Our target is an HTH marR-type domain-containing protein, with this sequence: MVCFGVYSASHAFTQAYRRVLAPWKLTYPQYLVIVALGEQEPRSVKELGEELFLDSGTLSPLIRRLEARGVVSRSRSPHDERVVEVALTDDGRALRSELSVVGAEIARCTGLTEEKARMLLDVVHDLNRVMRTTDEAIAS

Our binder is a nanobody, and it starts out like this: QVQLQESGGGLVQAGGSLRLSCVASGRTSSDSDMVWFRQAPGKERKFVAAIHRGRTAYAESVKGRFTISRDNAKNTVHLQMNSLKPEDTAVYYCHSDGIGGFFSYWGKGTQVTVSS

Folding the sequences together gives this model.
């Protein structure tokens, strides 16, 4: 039951993040946006959506809420005014740094060693890449 | 696989300065988030300052007094602490995240004591 195993593990991670993120009043997708911007900013909404597997209908309201909280800012790209770019504010960068401990708390819940976590990440990245390519080919 | 060692703590009078250092060894990246936390007696560990990809962030209580910097050639992060107050008394810990942010590495801490 490989497919159900992946489905149930994903659900378990989502529940764990909901509990661990509660003190910061963040949802898991909001946390993922903050982490992604900490790795590279500014980024377009399209780029964030591609990395996080979220469509713009889900992502845009999420970003607006982070902006209202003072965590991110939105601006138009200097290269293309039709493109909205997102960056962390100073408060957002501080929050991103406070959140650096979240992953370890989740890891503790799983019992994964660093080696097994690395192996799992590689497998999941390969699976996601192949399945996205297959879906695009079928949909054409 | 990452080991962190803090140094530079000590006893200093209010208004004084200290410079903390954190040397990282093992598999580290210049892109790693390097964070200073502190823990006062009987209190929770609190964020102080961070540096990630050349960008810095500070807790409000230390802005303008503390400066974080990074020497990638020496795998060392520094925290310059000026205008120290008794409220800055704490054990200061260096922190780095592991693979994909899924693990934490902590130093053993260095004591900073600010007397009035």
């Amino acid at each position: 039951m490989v497919c159900f195993g992946v489905y149930s593990a994903s659900h378990a991670f989502t529940q764990a993040y909901r509990r661990v993120l509660a003190p910061w009043k963040l949802t898991y997708p909001q946390y993922l946006v903050i982490v992604a911007l900490g790795e590279q900013e500014p980024r377009s909404v399209k780029e964030l959506g591609e990395e996080l597997f979220l469509d713009s209908g889900t992502l845009s309201p999420l970003i607006r809420r982070l902006e209202a909280r003072g965590v991110v800012s939105r601006s138009r790209s200097p290269h293309d005014e039709r493109v909205v770019e997102v960056a962390l504010t100073d408060d957002g960068r501080a929050l991103r740094s406070e959140l650096s401990v979240v992953g370890a708390e989740i890891a503790r819940c799983t019992g994964l060693t660093e080696e097994k976590a690395r192996m799992l990440l590689d497998v999941v990245h390969d699976l996601n890449r192949v399945m996205r390519t297959t879906d695009e080919a079928i949909a054409s | 696989q990452v080991q962190l060692q803090e140094s530079g703590g000590g006893l200093v009078q209010a208004g004084g300065s200290l410079r903390l250092s954190c040397v990282a060894s093992g598999r580290t990246s210049s892109d790693s988030d390097m964070v200073w936390f502190r823990q006062a007696p009987g209190k929770e560990r609190k964020f102080v300052a961070a540096i990630h990809r050349g960008r810095t962030a500070y807790a409000e209580s230390v802005k303008g007094r503390f400066t974080i910097s990074r020497d990638n050639a020496k795998n060392t992060v520094h925290l310059q602490m000026n205008s120290l107050k008794p409220e800055d008394t704490a054990v200061y810990y260096c922190h780095s995240d592991g693979i994909g942010g899924f693990f934490s590495y902590w130093g053993k801490g260095t004591q900073v004591t600010v007397s009035s």

The site is mostly helical. The nanobody's CDR3 lays F102 and F103 against a largely nonpolar patch around target A107 and A117, while its CDR2 meets the acidic target residues E39 and E41. Its framework rests along the target helix carrying A94, S97 and V101. Numbering runs sequentially along each chain, without an antibody scheme. All the structures and binding effects we discuss are computed, and none has been tested by experiment.

## Mutant 1: D33E+G101N

We begin with D33E+G101N, in CDR1 and CDR3, and the pair is predicted to be helpful. The longer glutamate keeps the salt bridge to target R96 and also reaches target S97, adding packing and a hydrogen bond. N101, like the glycine before it, only grazes the target. The contacts point toward E33, but we cannot separate the two mutations. Both go into the current lead.

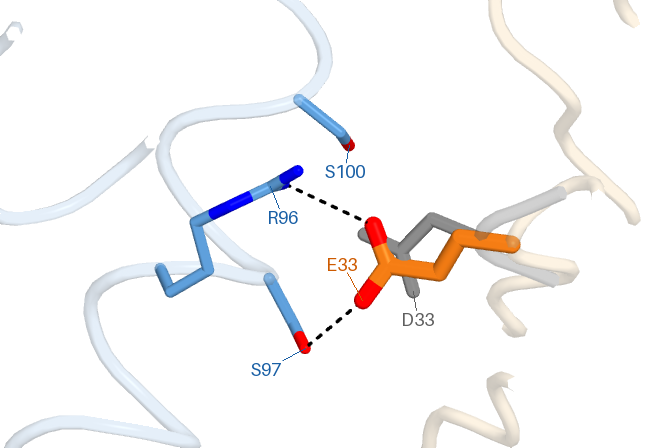
D33E beside target R96, S97 and S100, with the old side chain gray, the new one orange and target residues blue. In every panel, a dashed line is a polar contact in that particular model; a bond that most other predictions lack is treated as absent in the text.

## Mutant 2: A57H

In CDR2, A57H is predicted to be very harmful. Histidine keeps alanine's contact with target R93 and adds a hydrogen bond to target S97, but binder H95 comes away from target V101. Perhaps the bulky ring disturbs the fit along this helix.

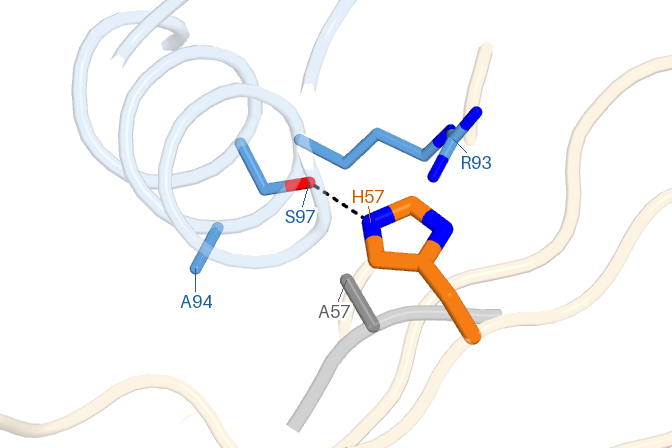
A57H with target R93, A94 and S97.

## Mutant 3: I99L

The CDR3 mutation I99L is predicted to be harmless, though no improvement. Packing moves from target E114 to A117, R118 and L121, and binder N101 gains a backbone hydrogen bond. Meanwhile binder F102 and F103 lose contact with target I106 and A107, respectively. It looks like an even trade, and we keep isoleucine.

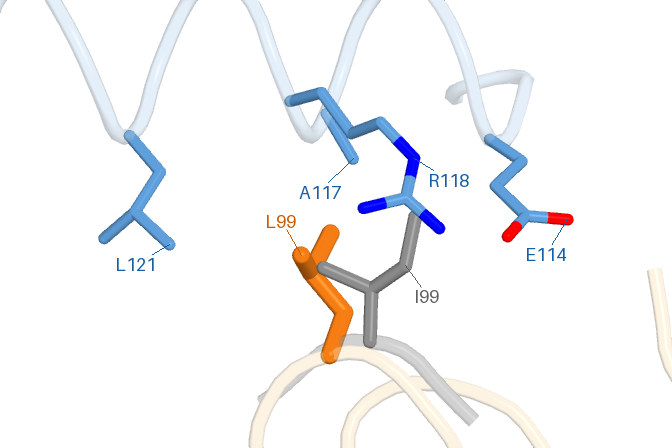
I99L among target E114, A117, R118 and L121.

## Mutant 4: R55S

Back in CDR2, R55S is predicted to be harmful. Arginine forms a salt bridge with target E41, whereas the short, neutral serine only brushes target R93. Binder H52 picks up contacts with target G38 and E39, apparently too little to replace the charge pair.

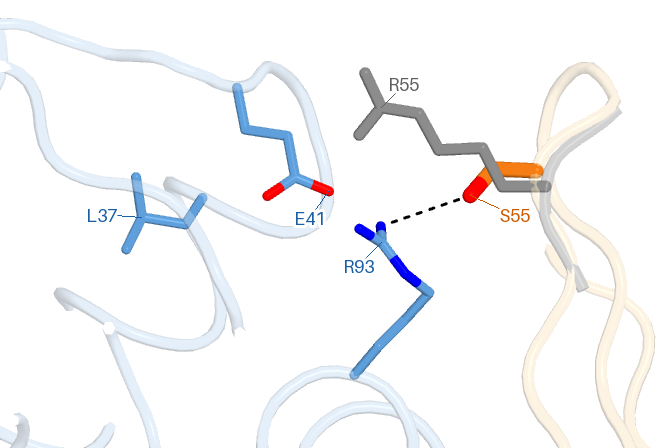
R55S near target L37, E41 and R93.

## Mutant 5: Y105H

Y105H, in CDR3, is predicted to be severely harmful. Tyrosine hydrogen bonds to target E114, and the shorter histidine may not span that gap. The model cannot place the histidine reliably, so this explanation is tentative.

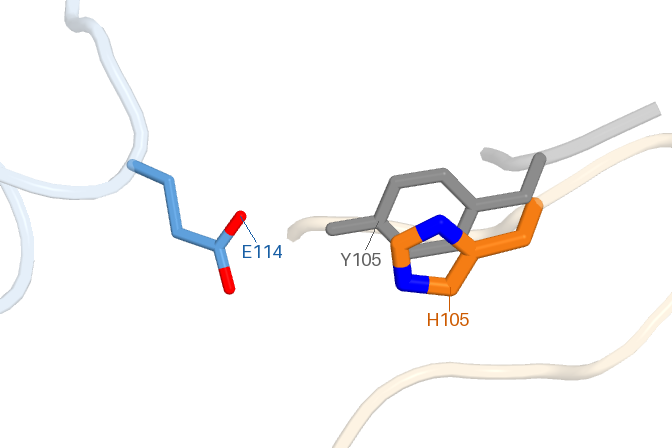
Y105H and target E114.

## Mutant 6: A50G

Removing a methyl group from CDR2 with A50G is predicted to be helpful. Both residues only skim target S97, and the changes appear nearby: the binder's own V35 now rests on that serine, while binder H52 hydrogen bonds to the backbone of target G38 and packs against target E39. Glycine may let its neighbors settle closer. It joins the current lead.

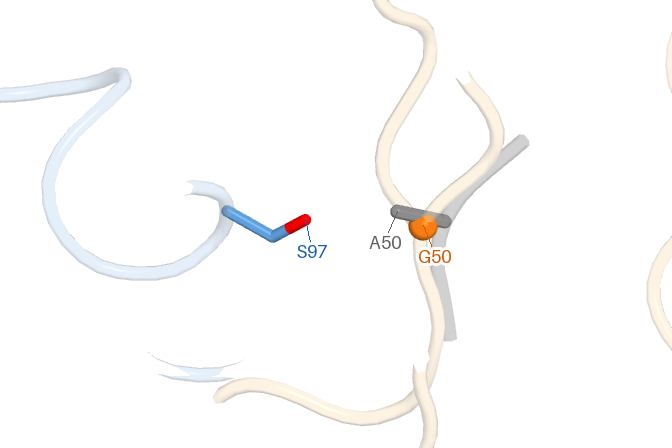
A50G next to target S97.

## Mutant 7: F103K

F103K, in CDR3, is predicted to be very harmful. The phenylalanine lies across target A107, T113, E114 and A117. Lysine keeps only E114, forming a salt bridge, and binder I99 loses its packing too. A new charge pair seems a poor substitute for a broad nonpolar surface here.

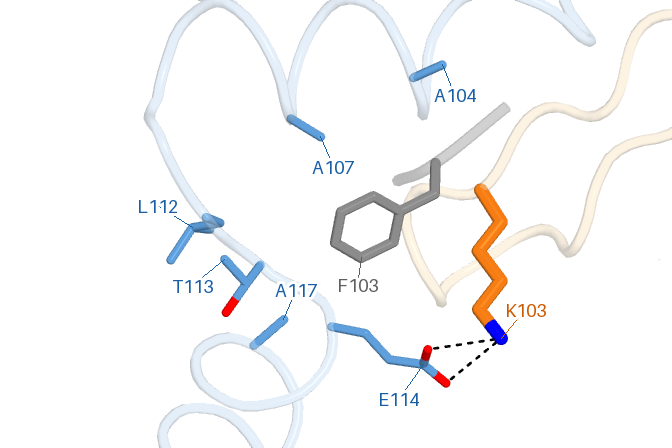
F103K with target A104, A107, L112, T113, E114 and A117.

## Mutant 8: N101F

For N101F in CDR3, the predicted effect is neutral. Where asparagine hardly meets the target, the ring leans on target V35 and E39, but binder H95 loses a hydrogen bond to target S100. These changes may cancel, and the current lead stands.

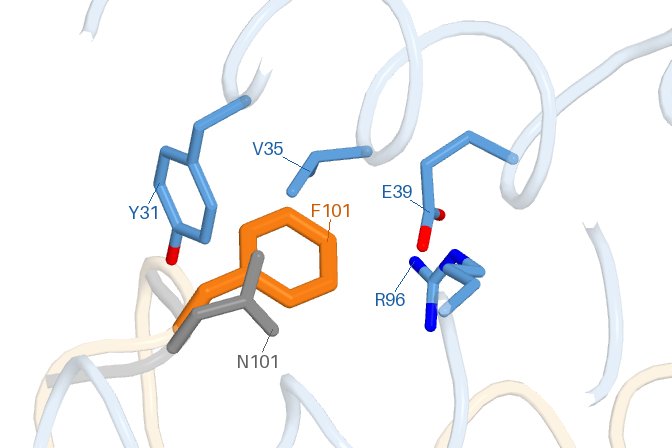
N101F beside target Y31, V35, E39 and R96.

## Mutant 9: S104R

Further along CDR3, S104R is predicted to be strongly harmful. Serine sits lightly against the target, while arginine presses on target S100, G103 and A104 and hydrogen bonds to the S100 backbone. The added contacts don't explain the result, though the long side chain may be crowded.

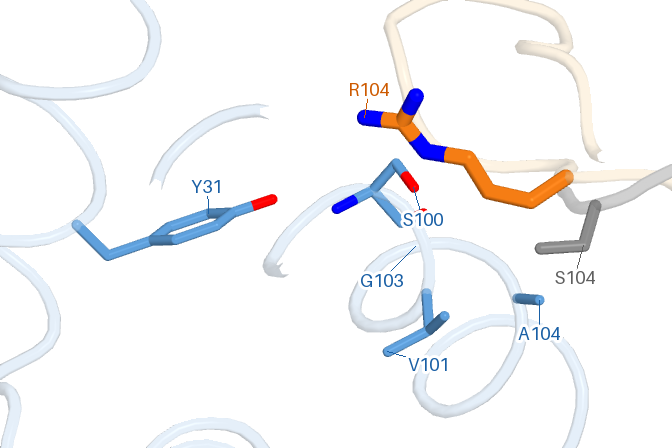
S104R with target Y31, S100, V101, G103 and A104.

## Mutant 10: N101R

N101R, also in CDR3, is predicted to be helpful. Unlike asparagine, arginine packs against target V35 and S100 and hydrogen bonds to the backbone of target R96 and L99. Backbone carbonyls are good partners for its donor-rich tip. That plausibly outweighs the positive charge of nearby R96 and the hydrogen bonds lost by binder R55 and H95. We carry R101 forward.

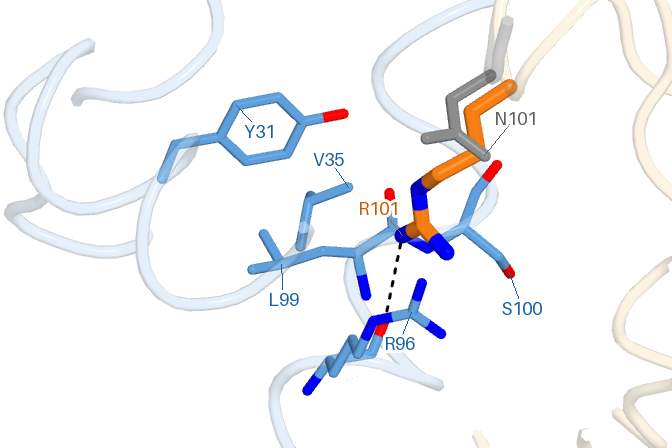
N101R among target Y31, V35, R96, L99 and S100.

## Mutant 11: E33L+R101W

Together, E33L+R101W in CDR1 and CDR3 are predicted to be harmless, with no gain. Leucine rests against target R96, giving up the salt bridge and the contacts with target S97. Tryptophan keeps target V35 and exchanges arginine's backbone bonds for packing and a hydrogen bond at target E39. One mutation could be masking the other, and we stay with E33 and R101.

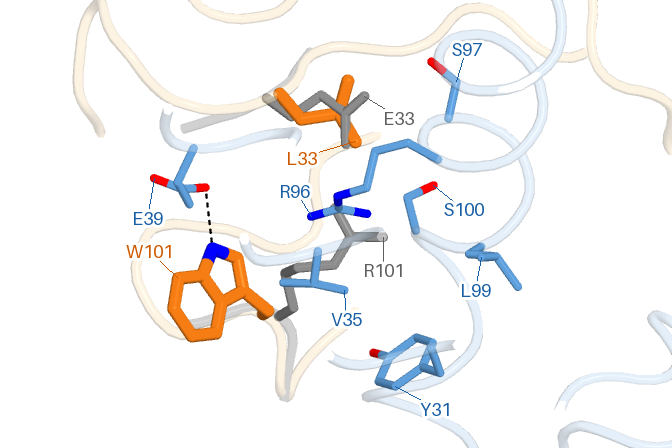
E33L+R101W with target Y31, V35, E39, R96, S97, L99 and S100.

## Mutant 12: S104N

The prediction for S104N in CDR3 is that it is harmful. Asparagine bears on target A104, which serine only grazes, while binder H95 and Y105 lose packing with target V101 and E114, respectively. Extra bulk may nudge the loop out of place.

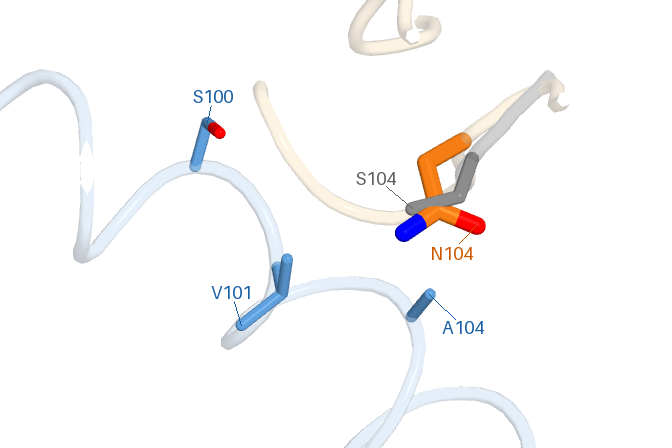
S104N near target S100, V101 and A104.

## Mutant 13: H95V

At the base of CDR3, H95V is predicted to be harmful. Histidine lies against target S100 and V101, but valine makes no lasting contact. Binder R101 also loses its hold on target L99 and S100, suggesting that the histidine supports other parts of the loop.

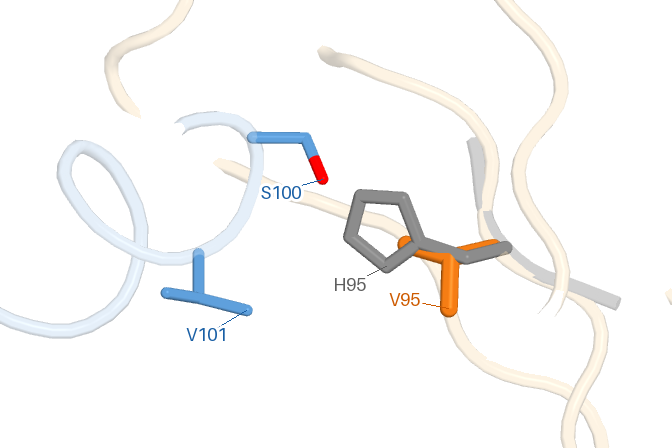
H95V beside target S100 and V101.

## Mutant 14: D97N

Taking a charge out of CDR3 with D97N is predicted to make little difference. Aspartate has no consistent partner on the target, whereas asparagine touches target S100 and hydrogen bonds to its backbone. Binder Y105 loses packing with target E114, possibly offsetting that. We retain aspartate.

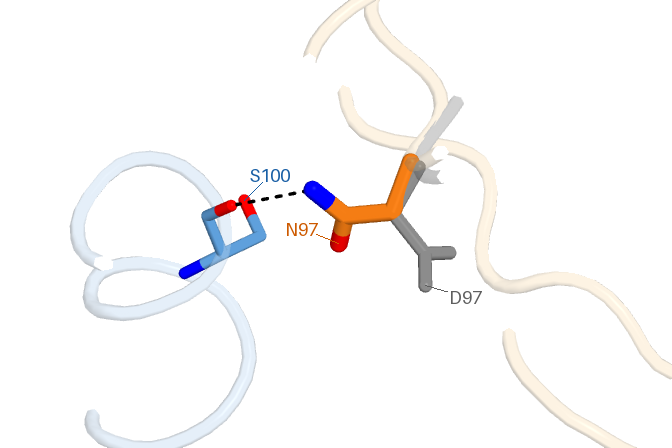
D97N and target S100.

## Mutant 15: S104V

S104V, in CDR3, is predicted to be very harmful. The branched valine sits more firmly on target A104 than serine does, and binder Y105 loses packing with target E114. Arginine, asparagine and valine differ in chemistry, yet all press on A104 and fare worse, so space is probably tight.

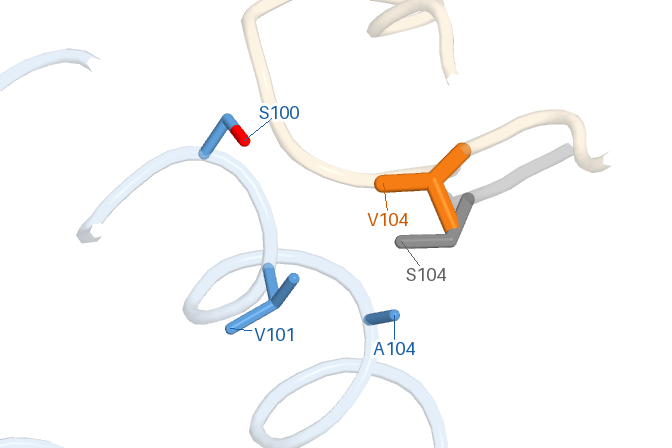
S104V with target S100, V101 and A104.

## Mutant 16: H95I

In the same loop, H95I is predicted to be harmful. Isoleucine loses histidine's packing and only brushes target V101, and binder R101 again lets go of target L99 and S100. Neither branched aliphatic residue seems able to stand in for the flat, polar ring.

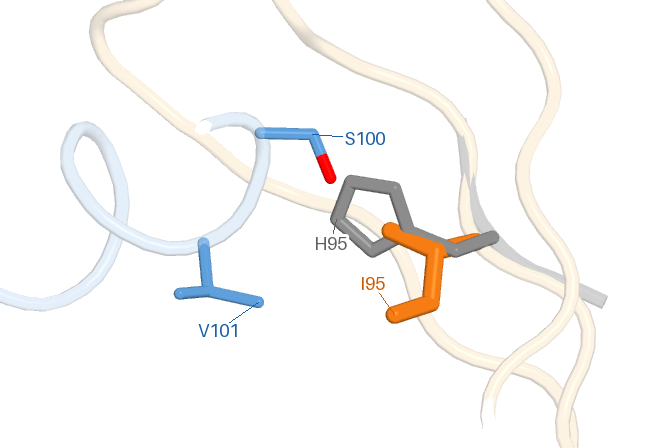
H95I near target S100 and V101.

## The resulting design

Our best design is mutant 10, which carries D33E+A50G+G101R relative to the start. It is predicted to bind far better than the starting nanobody, and its interface is modeled with confidence.

Here is its sequence: QVQLQESGGGLVQAGGSLRLSCVASGRTSSDSEMVWFRQAPGKERKFVAGIHRGRTAYAESVKGRFTISRDNAKNTVHLQMNSLKPEDTAVYYCHSDGIGRFFSYWGKGTQVTVSS

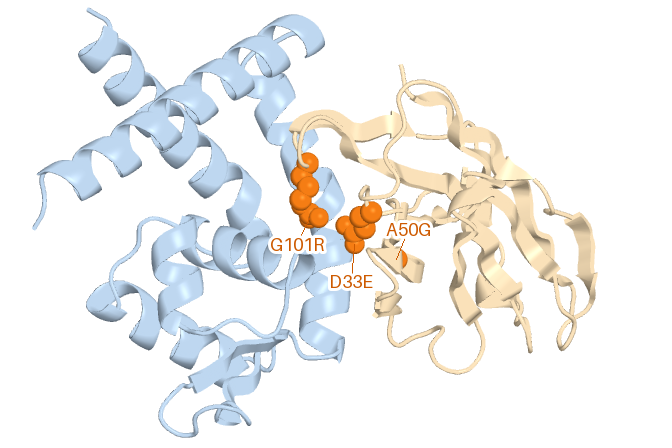
The whole complex, with the target pale blue, the binder pale orange and side chains that differ from the start as orange spheres.

So what does this target want from a binder? The predictions favor aromatic packing on the patch around target A107 and A117, supplied by binder F103 and by F102, which we never vary. Beside them, they favor tyrosine at binder position 105, reaching target E114. The target's acidic E39 and E41 pair with binder R53 and R55, although only R55 is put to the test.

Along the target helix from R93 to A104, the favored design uses binder E33 to engage target R96 and S97, H95 to cover target S100 and V101, and R101 to donate hydrogen bonds to the backbone. Leucine at 33 with tryptophan at 101 is a comparable alternative. The framework aromatics F37, F47 and W106 complete the packing on this helix.

The predictions also favor keeping some binder positions small: glycine at 50, alanine at 57 and serine at 104. They argue against added bulk at 57 or 104, branched aliphatic residues at 95, shorter side chains at 55 or 105, and lysine in place of the ring at 103. A new contact can come with a worse predicted fit, so always check what the rest of the interface gives up for it.